# An antibody Fv against a Parafrankia excisionase-family protein

The starting design is an antibody Fv that sits, through its VH loops, against a DNA binding domain-containing protein of the excisionase family from Parafrankia. Every structure and outcome here is a computed prediction, not a measurement.

Target sequence: MPALASSAVASTSGGHTEPLLTLDEVCSELRITRSTFYDWRLKGLAPKCITLPSRKVRVERSELEAWKAALRDAE

Starting design: VH: QVQLVQSGAEVKKPGASVKVSCKASGYRYPLGAQHWVRQAPGQGLEWIGKIVLVFDTTHFNQKFEDRATLTVDRSTSTVYMELSSLRSEDTAVYYCAKPSRSYMGYWGQGTTVTVSS VL: DIQMTQSPSSLSASVGDRVTITCRTSGNVYNYLAWYQQKPGKAPKLLIYNANNLEDAVPSRFSGSGSGTDYTLTISSLQPEDFATYYCQHRYSYPLTFGGGTKVEIK

Predicted structure:
């Protein structure tokens, strides 16, 4: 699909993918330590993670934002 | 999207307990509050309390604090409300609700609890 | 506890009428106030949050206004589907409390 030719973009978005966030980027944004993040993960409280074949942990931006939204509703 | 499905109607005698379930689906993260509200026949809405899932903490209307219990089964995404020492005045439809924009935007279908002597 | 007093408790109106419902609170709720619609046999539906914000998919004929202890829900042109009971509710402090409701009936 040519990027400029698809008026179907008016009804669907293209296949652009967001960069995966590293664990350090997530922890920096949330102002927490990696230890805290892993503690949350053990408790089922952390954003959904992707573990790469290199064993490095990533988080999708959409998952982090959905997770933040869920916390706002805890009030 | 988000759906809340409650357990079926209950008929109880005074002095018994009732446990109403609320299963949530269609959400990504079970972290926020879940409220319980009741409505007696022909009456208005009355807030019972809430459980805050991320902290596993509860807040109750003082009227119910000594008789109401909220628990969660995270494996099934189900919250339970138990009301003990039932009286005829507890006859009502019991709703679970979850926040949208910090207000009760998602509601279960309601569970009728009838307490008769 | 913050008490919520709605007026009127009921009203009859014709399709096309402008309807206003008031909610007075016994203490300042600082716009932490919502309006709900409830039809017979159904769960309540959130219409307005934070006093004046319209929830998604709610028709624009609904609006909220007010501040402090005095809040208003307005239906600018009543439709047949708007016959329901309306509740205000605050979340400023515990316990959360609802108004007594306003039943809107067709004339």
């Amino acid at each position: 699909m040519p990027a400029l030719a698809s008026s179907a973009v008016a009804s669907t978005s293209g296949g652009h993918t967001e960069p995966l966030l590293t664990l350090d980027e997530v922890c920096s944004e949330l102002r927490i330590t990696r230890s805290t993040f892993y503690d949350w993960r053990l408790k089922g409280l952390a954003p959904k993670c992707i573990t790469l074949p290199s064993r490095k942990v990533r988080v999708e931006r959409s998952e982090l934002e959905a997770w933040k939204a869920a916390l706002r509703d805890a009030e | 999207q988000v759906q809340l499905v409650q357990s079926g109607a209950e008929v109880k005698k005074p002095g018994a307990s009732v446990k109403v379930s609320c299963k949530a689906s269609g959400y990504r993260y079970p972290l926020g509050a879940q409220h319980w509200v009741r409505q007696a026949p022909g009456q208005g809405l009355e807030w019972i309390g809430k459980i805050v899932l991320v902290f596993d903490t509860t807040h109750f209307n003082q009227k119910f604090e000594d008789r109401a219990t909220l628990t969660v089964d995270r494996s099934t995404s189900t919250v339970y409300m138990e009301l003990s020492s039932l009286r005829s005045e507890d006859t009502a439809v019991y709703y679970c609700a979850k926040p949208s924009r910090s207000y009760m935007g998602y509601w279960g279908q309601g569970t009728t609890v009838t307490v008769s002597s | 506890d913050i008490q919520m007093t709605q007026s009127p408790s009921s009203l009859s109106a014709s399709v096309g009428d402008r309807v206003t419902i008031t909610c007075r609170t016994s203490g300042n709720v600082y716009n932490y106030l919502a309006w709900y619609q409830q039809k017979p046999g159904k769960a309540p539906k959130l219409l307005i949050y934070n006093a004046n914000n319209l929830e998604d998919a709610v028709p624009s004929r609904f609006s909220g206004s007010g501040s402090g202890t005095d809040y208003t829900l307005t239906i600018s042109s009543l439709q047949p589907e708007d016959f329901a009971t309306y509740y205000c509710q605050h979340r400023y402090s515990y316990p959360l409390t609802f108004g007594g409701g306003t039943k809107v009936e067709i004339k």

Numbering is sequential along each chain. Binder residues are marked VH or VL, and unmarked residues belong to the target.

In CDR-H1, VH R28 forms a salt bridge with target E63, VH Y29 rests against P47, A66 and W67, and VH L31 covers L45, W67, A70 and L71. Toward the target's C-terminus, VH A33 pairs backbone to backbone with D73, which VH P99 in CDR-H3 also touches. In CDR-H2, VH K50 hydrogen-bonds to the E75 backbone, VH V52 meets A74 and VH V54 meets L71.

Each variant is compared with the baseline, the best design so far.

## The hydrophobic patch around target W67 and L71

Does the VH Y29->R variant retain, exceed or fall short of the baseline's binding?

It is predicted to fall short. The tyrosine lies against target P47, A66 and W67 while hydrogen-bonding to E63 and the K48 backbone. The variant cannot be placed confidently, but a flexible, charged arginine is probably a poor replacement for a ring that serves both nonpolar and polar partners.

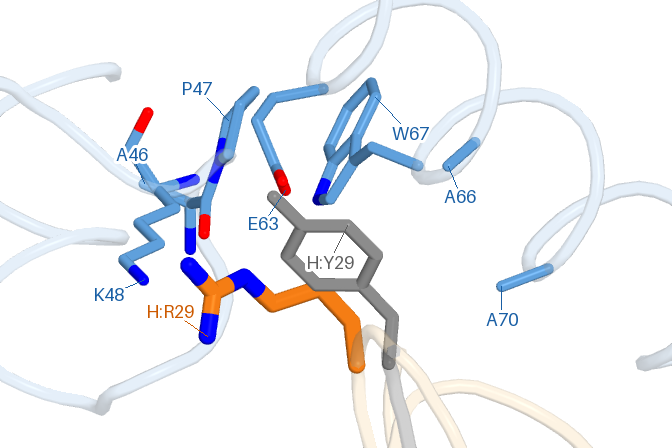
VH Y29->R near target P47, K48, E63 and W67, with the old side chain gray, the new one orange and target residues blue. The close-ups each come from a single predicted structure, whose polar contacts are dashed; the text goes by what most predictions agree on, which may be fewer bonds.

Which word suits the binding of the VH L31->T variant, stronger or weaker?

Weaker, by prediction. Leucine spans the nonpolar side chains of target L45, W67, A70 and L71. No reliable pose emerges with threonine, which is shorter and more polar and would presumably cover less of this patch.

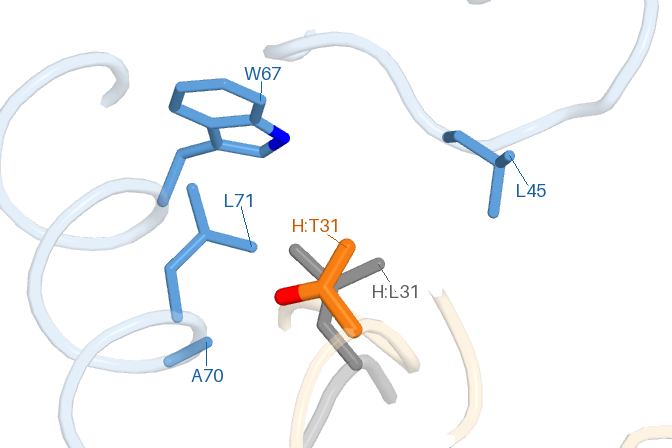
VH L31->T with target L45, W67, A70 and L71.

Does VH V54->Y compromise recognition of the target?

Yes, modelled recognition suffers. The compact valine rests on target L71. Tyrosine may be too bulky for this spot in CDR-H2, though the variant's placement is too uncertain to show a clash.

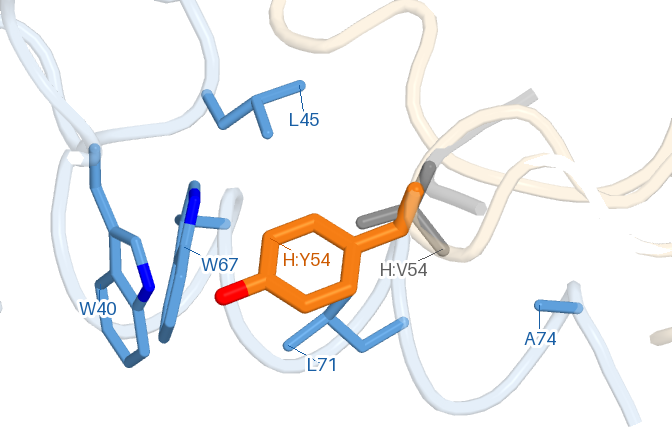
VH V54->Y with target W40, L45, W67, L71 and A74.

## CDR-H3 and the end of the target helix

Would you say VH S102->R pushes affinity up or down?

Up, in the prediction, and the variant becomes the baseline. Serine only grazes target R72 and D73. Arginine lies along R72, forms a salt bridge with E75 and hydrogen-bonds to D73 through its backbone. These gains apparently outweigh the cost of bringing a positive charge close to R72.

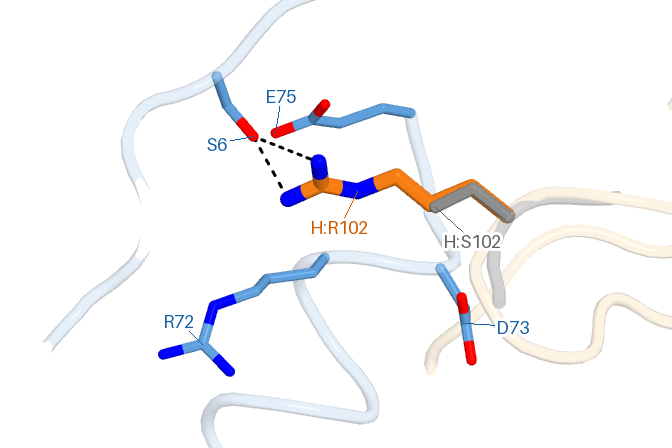
VH S102->R with target R72, D73 and E75, the old binder laid onto the new pose.

## CDR-H1 and its neighboring loops

Suppose VH L31->Q and VL Y32->K are introduced together: what happens to binding?

It is expected to weaken. VH L31 covers the hydrophobic patch, whereas VL Y32 in CDR-L1 has no consistent target contact. The variant lacks a dependable pose. A polar glutamine on that patch is a plausible cause, echoing threonine, but the two substitutions cannot be separated.

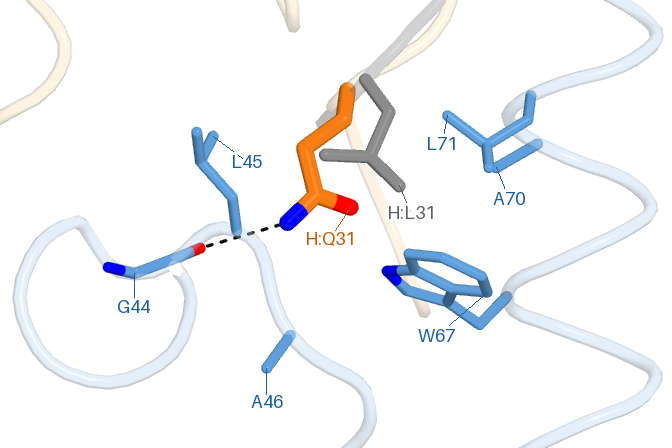
VH L31->Q with target L45, W67, A70 and L71.

Does the VH G32->L variant match, surpass or trail the baseline?

Its computed binding trails. Glycine lies just within reach of target A70, D73 and A74. With leucine the binding geometry is unresolved; its branched side chain may need more room than this part of CDR-H1 offers.

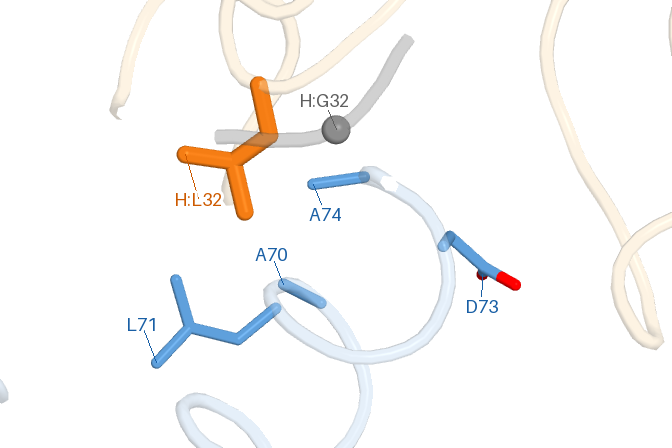
VH G32->L laid onto the earlier pose, with target A70, L71, D73 and A74.

Is binding stronger or weaker with VH Y29->L and VH R101->K?

Weaker, the prediction says, and no trustworthy pose results. Leucine keeps the nonpolar character of VH Y29 but lacks its ring and the hydroxyl suited to target E63 and the K48 backbone. VH R101 in CDR-H3 only brushes D73, so the lost tyrosine is the likelier cause, though this is not isolated.

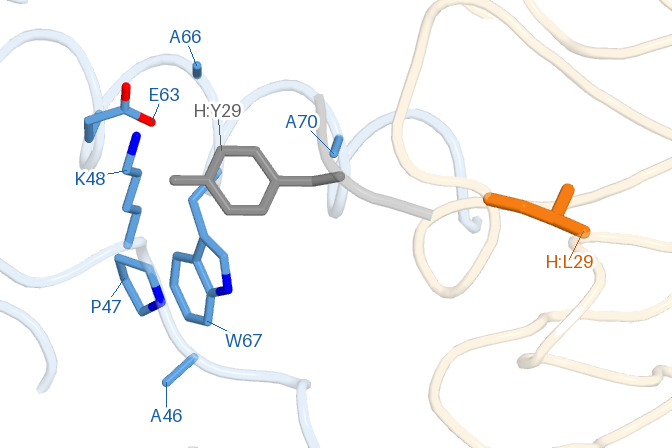
VH Y29->L laid onto the earlier pose, with target P47, K48, E63 and W67.

Do VH R28->T and VH G32->P compromise recognition?

Yes, predicted recognition is compromised. Threonine gives up the arginine's salt bridge to target E63 and its contact with A66, while proline settles on A70. The binder shifts: VH L31 leaves L71, VH R74 meets K43, VH K50 hydrogen-bonds to the A74 backbone, and the VH R101 backbone bonds to D73. These new contacts apparently fail to repay the losses.

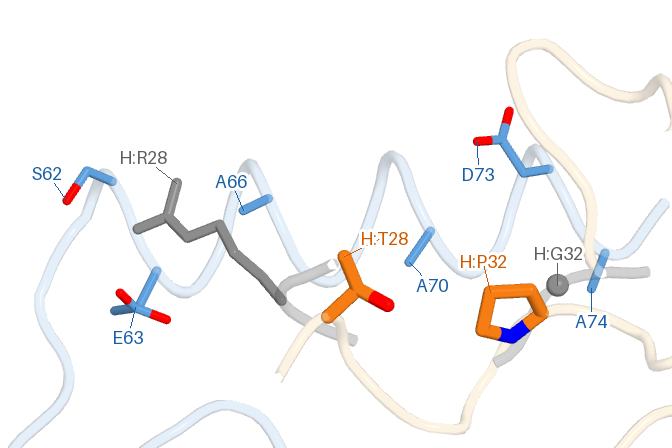
VH G32->P and VH R28->T with target E63, A66, A70 and D73.

In your view, does VH G32->S move affinity up or down?

Up, as computed, and serine joins the baseline. Where glycine makes only glancing contact, serine fits against target D73, and VH R28 gains a hydrogen bond to the S62 backbone. Given the leucine result, there seems to be room here for a small polar side chain and little more.

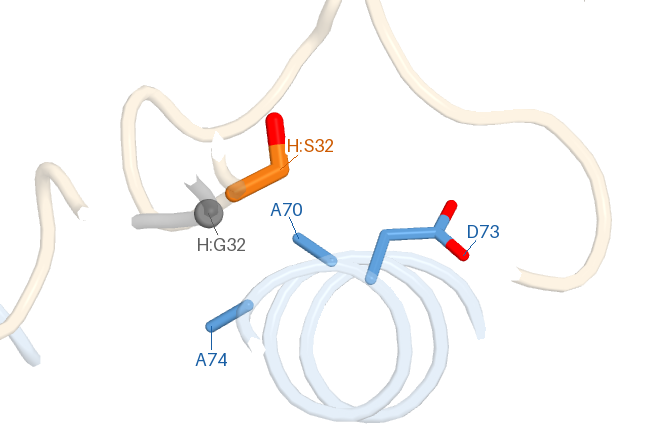
VH G32->S with target A70, D73 and A74.

What happens to binding if VH Y29->F and VH L31->I are introduced?

It probably weakens, according to the model. Neither new residue keeps a steady hold on the surface around target W67. The loss spreads along the loop, as VH R28 releases S62 and both VH S32 and VH A33 lose their contacts with D73. Removing a hydroxyl and moving a methyl branch look conservative, yet together they appear to unseat CDR-H1.

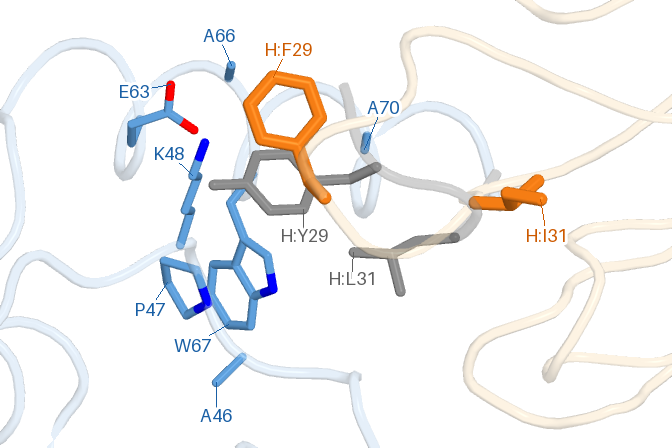
VH Y29->F and VH L31->I with target P47, K48, E63, W67 and A70.

## The acidic residues at either end of the site

Does the VH P99->L variant retain, exceed or fall short of the baseline's binding?

It falls far short in the prediction. Proline sits against target D73, and the leucine variant has no convincing pose. In this baseline, proline's rigidity may help shape CDR-H3, but the contacts do not explain so large a drop.

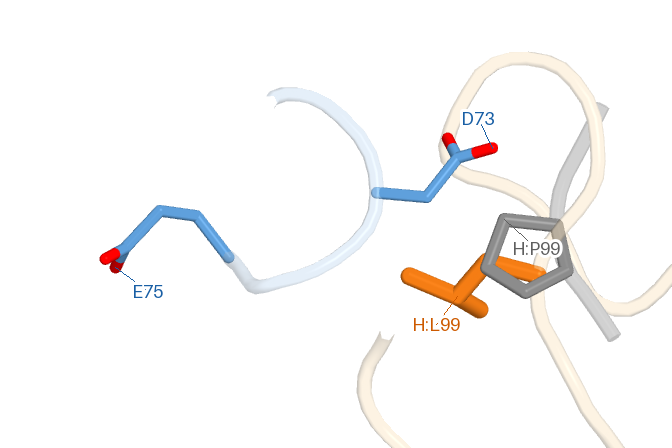
VH P99->L with target D73 and E75.

Stronger or weaker: which describes binding after VH R28->Y?

Weaker, as modelled. The salt bridge to target E63 disappears. The new tyrosine moves onto P47, A66 and W67 and hydrogen-bonds to E63 and the K48 backbone, while VH Y29 loses those bonds and its P47 contact. Although VH Y27 now touches K48, one tyrosine seems mostly to displace another at the cost of a charge pair.

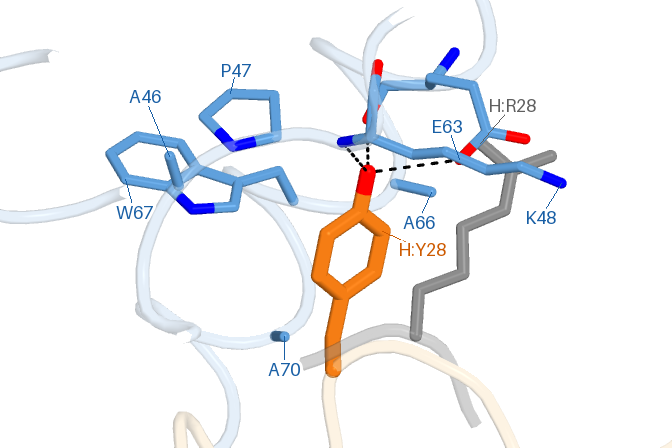
VH R28->Y with target P47, K48, E63 and W67, the old binder laid onto the new pose.

Do VH V54->T and VH R102->K compromise recognition?

No, predicted recognition improves, and both are carried forward. Threonine, about the size of valine, only skims target L45, L71 and A74. Lysine keeps the hydrogen bonds to the R72 backbone and D73 but drops the E75 salt bridge. VH A33 gains a backbone bond with A74 and contact with E75, while VH V52 leaves A74 and VH R28 releases S62. This mixed exchange does not clearly explain the gain or credit either substitution.

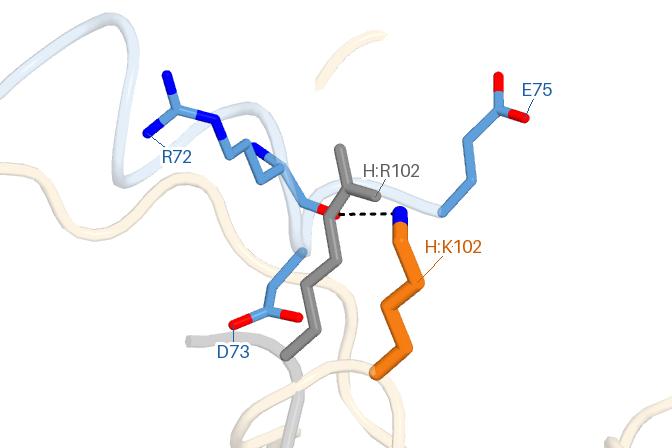
VH R102->K with target R72, D73 and E75.

Which way do you think VH R28->Y and VH F55->R push affinity?

Sharply down, by prediction. In the baseline, VH R28 pairs with target E63, and VH F55 in CDR-H2 scarcely reaches E75. The variant cannot be positioned reliably. Losing the E63 salt bridge probably contributes, but the size of the fall is unexplained.

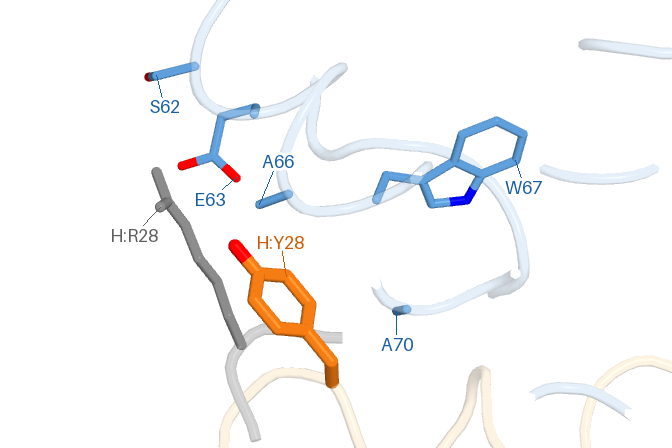
VH R28->Y laid onto the earlier pose, with target S62, E63, A66 and W67.

Suppose VH F55->R and VH P99->L are introduced: how does binding respond?

It is predicted to improve, and both enter the baseline. Arginine turns a marginal contact with target E75 into a salt bridge, and leucine rests on D73 as proline does. The VH R101 backbone gains a hydrogen bond to D73, while VH A33 loses its bond with A74.

The new charge pair is a plausible benefit, but neither substitution is isolated here. VH P99->L alone does far worse on an earlier baseline, so its effect seems to depend on the surrounding residues, which now include VH T54, VH R55 and VH K102.

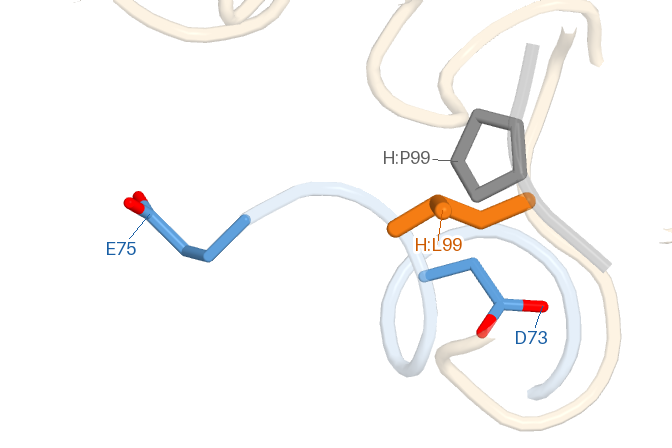
VH P99->L with target D73 and E75.

Does a variant with VH S32->Y and VH L99->F match, surpass or trail the baseline?

Its predicted binding trails by a wide margin. Tyrosine loses serine's close fit against target D73, while phenylalanine still touches that residue. VH K102 loses its bond to the R72 backbone, although VH L31 regains L45 and W67. Adding aromatic rings on both loops may crowd the space around D73.

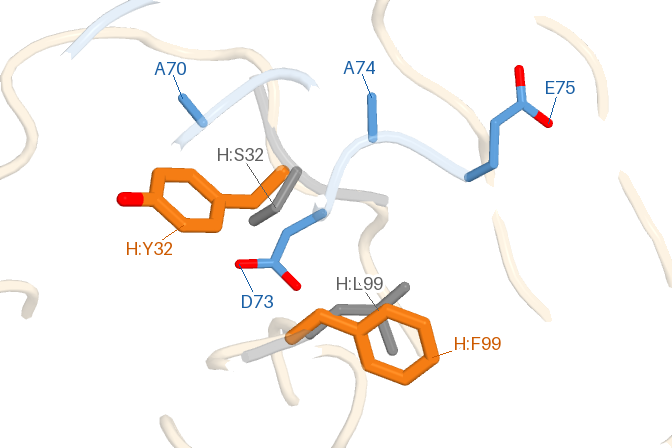
VH S32->Y and VH L99->F with target A70, D73, A74 and E75.

Is stronger or weaker the word for binding with VH R28->Y and VL Y30->N?

Weaker, in the model. The new tyrosine again gives up the E63 salt bridge and displaces VH Y29 from target P47 and K48. Added contacts, from VH Y27 to K48 and from VH L31 to L45 and W67, seem not to compensate. VL position 30, in CDR-L1, has no lasting target contact either way, which points toward the VH substitution.

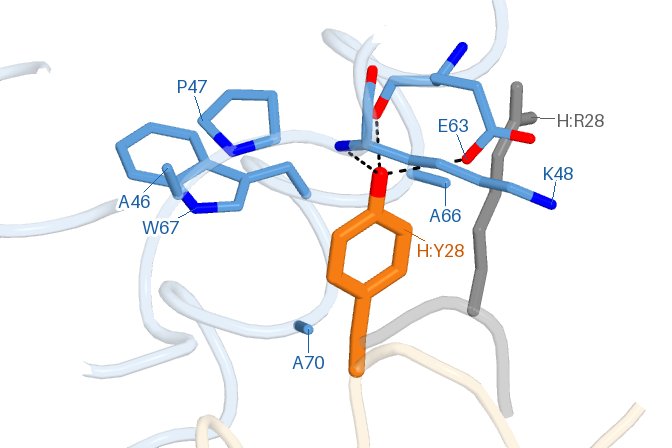
VH R28->Y with target P47, K48, E63 and A66, the old binder laid onto the new pose.

## The interface as a whole

The best design overall is: VH: QVQLVQSGAEVKKPGASVKVSCKASGYRYPLSAQHWVRQAPGQGLEWIGKIVLTRDTTHFNQKFEDRATLTVDRSTSTVYMELSSLRSEDTAVYYCAKLSRKYMGYWGQGTTVTVSS VL: DIQMTQSPSSLSASVGDRVTITCRTSGNVYNYLAWYQQKPGKAPKLLIYNANNLEDAVPSRFSGSGSGTDYTLTISSLQPEDFATYYCQHRYSYPLTFGGGTKVEIK

It carries VH G32->S, VH V54->T, VH F55->R, VH P99->L and VH S102->K, with VL unchanged. Its predicted binding is far better than the starting design's, and its modelled interface is moderately confident.

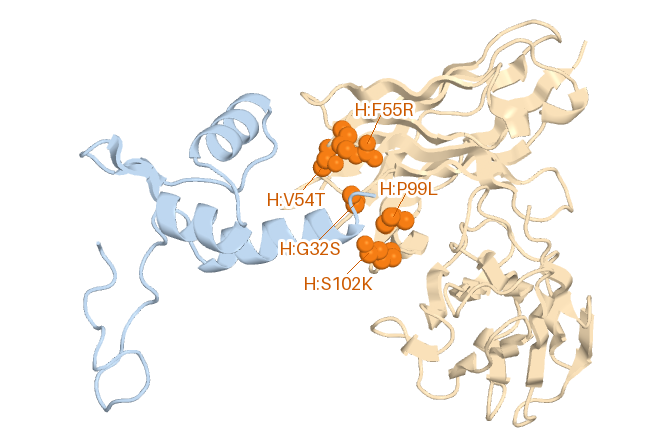
The final complex, with the target pale blue, the binder pale orange and side chains that differ from the start as orange spheres.

What does this target want from a binder?

Along its helix and the adjoining loop, the predictions favor arginine at VH 28 to pair with E63, tyrosine at VH 29 to combine ring packing with hydrogen bonds, and leucine at VH 31 against A70 and L71.

At the acidic C-terminus, they favor a small serine at VH 32, beside the backbone bond from VH A33 to D73. Basic residues surround this end: VH K50 and VH R55 engage E75, VH K102 reaches the R72 backbone, and the backbones of VH R101 and VH K102 bond to D73. Compact residues suit CDR-H2, with VH V52 against E75 and valine or threonine at VH 54. Leucine at VH 99 is favored only in the final combination.

The predictions argue against replacing VH R28 or VH Y29, putting polar residues at VH 31, or adding bulk at VH 32 or VH 54.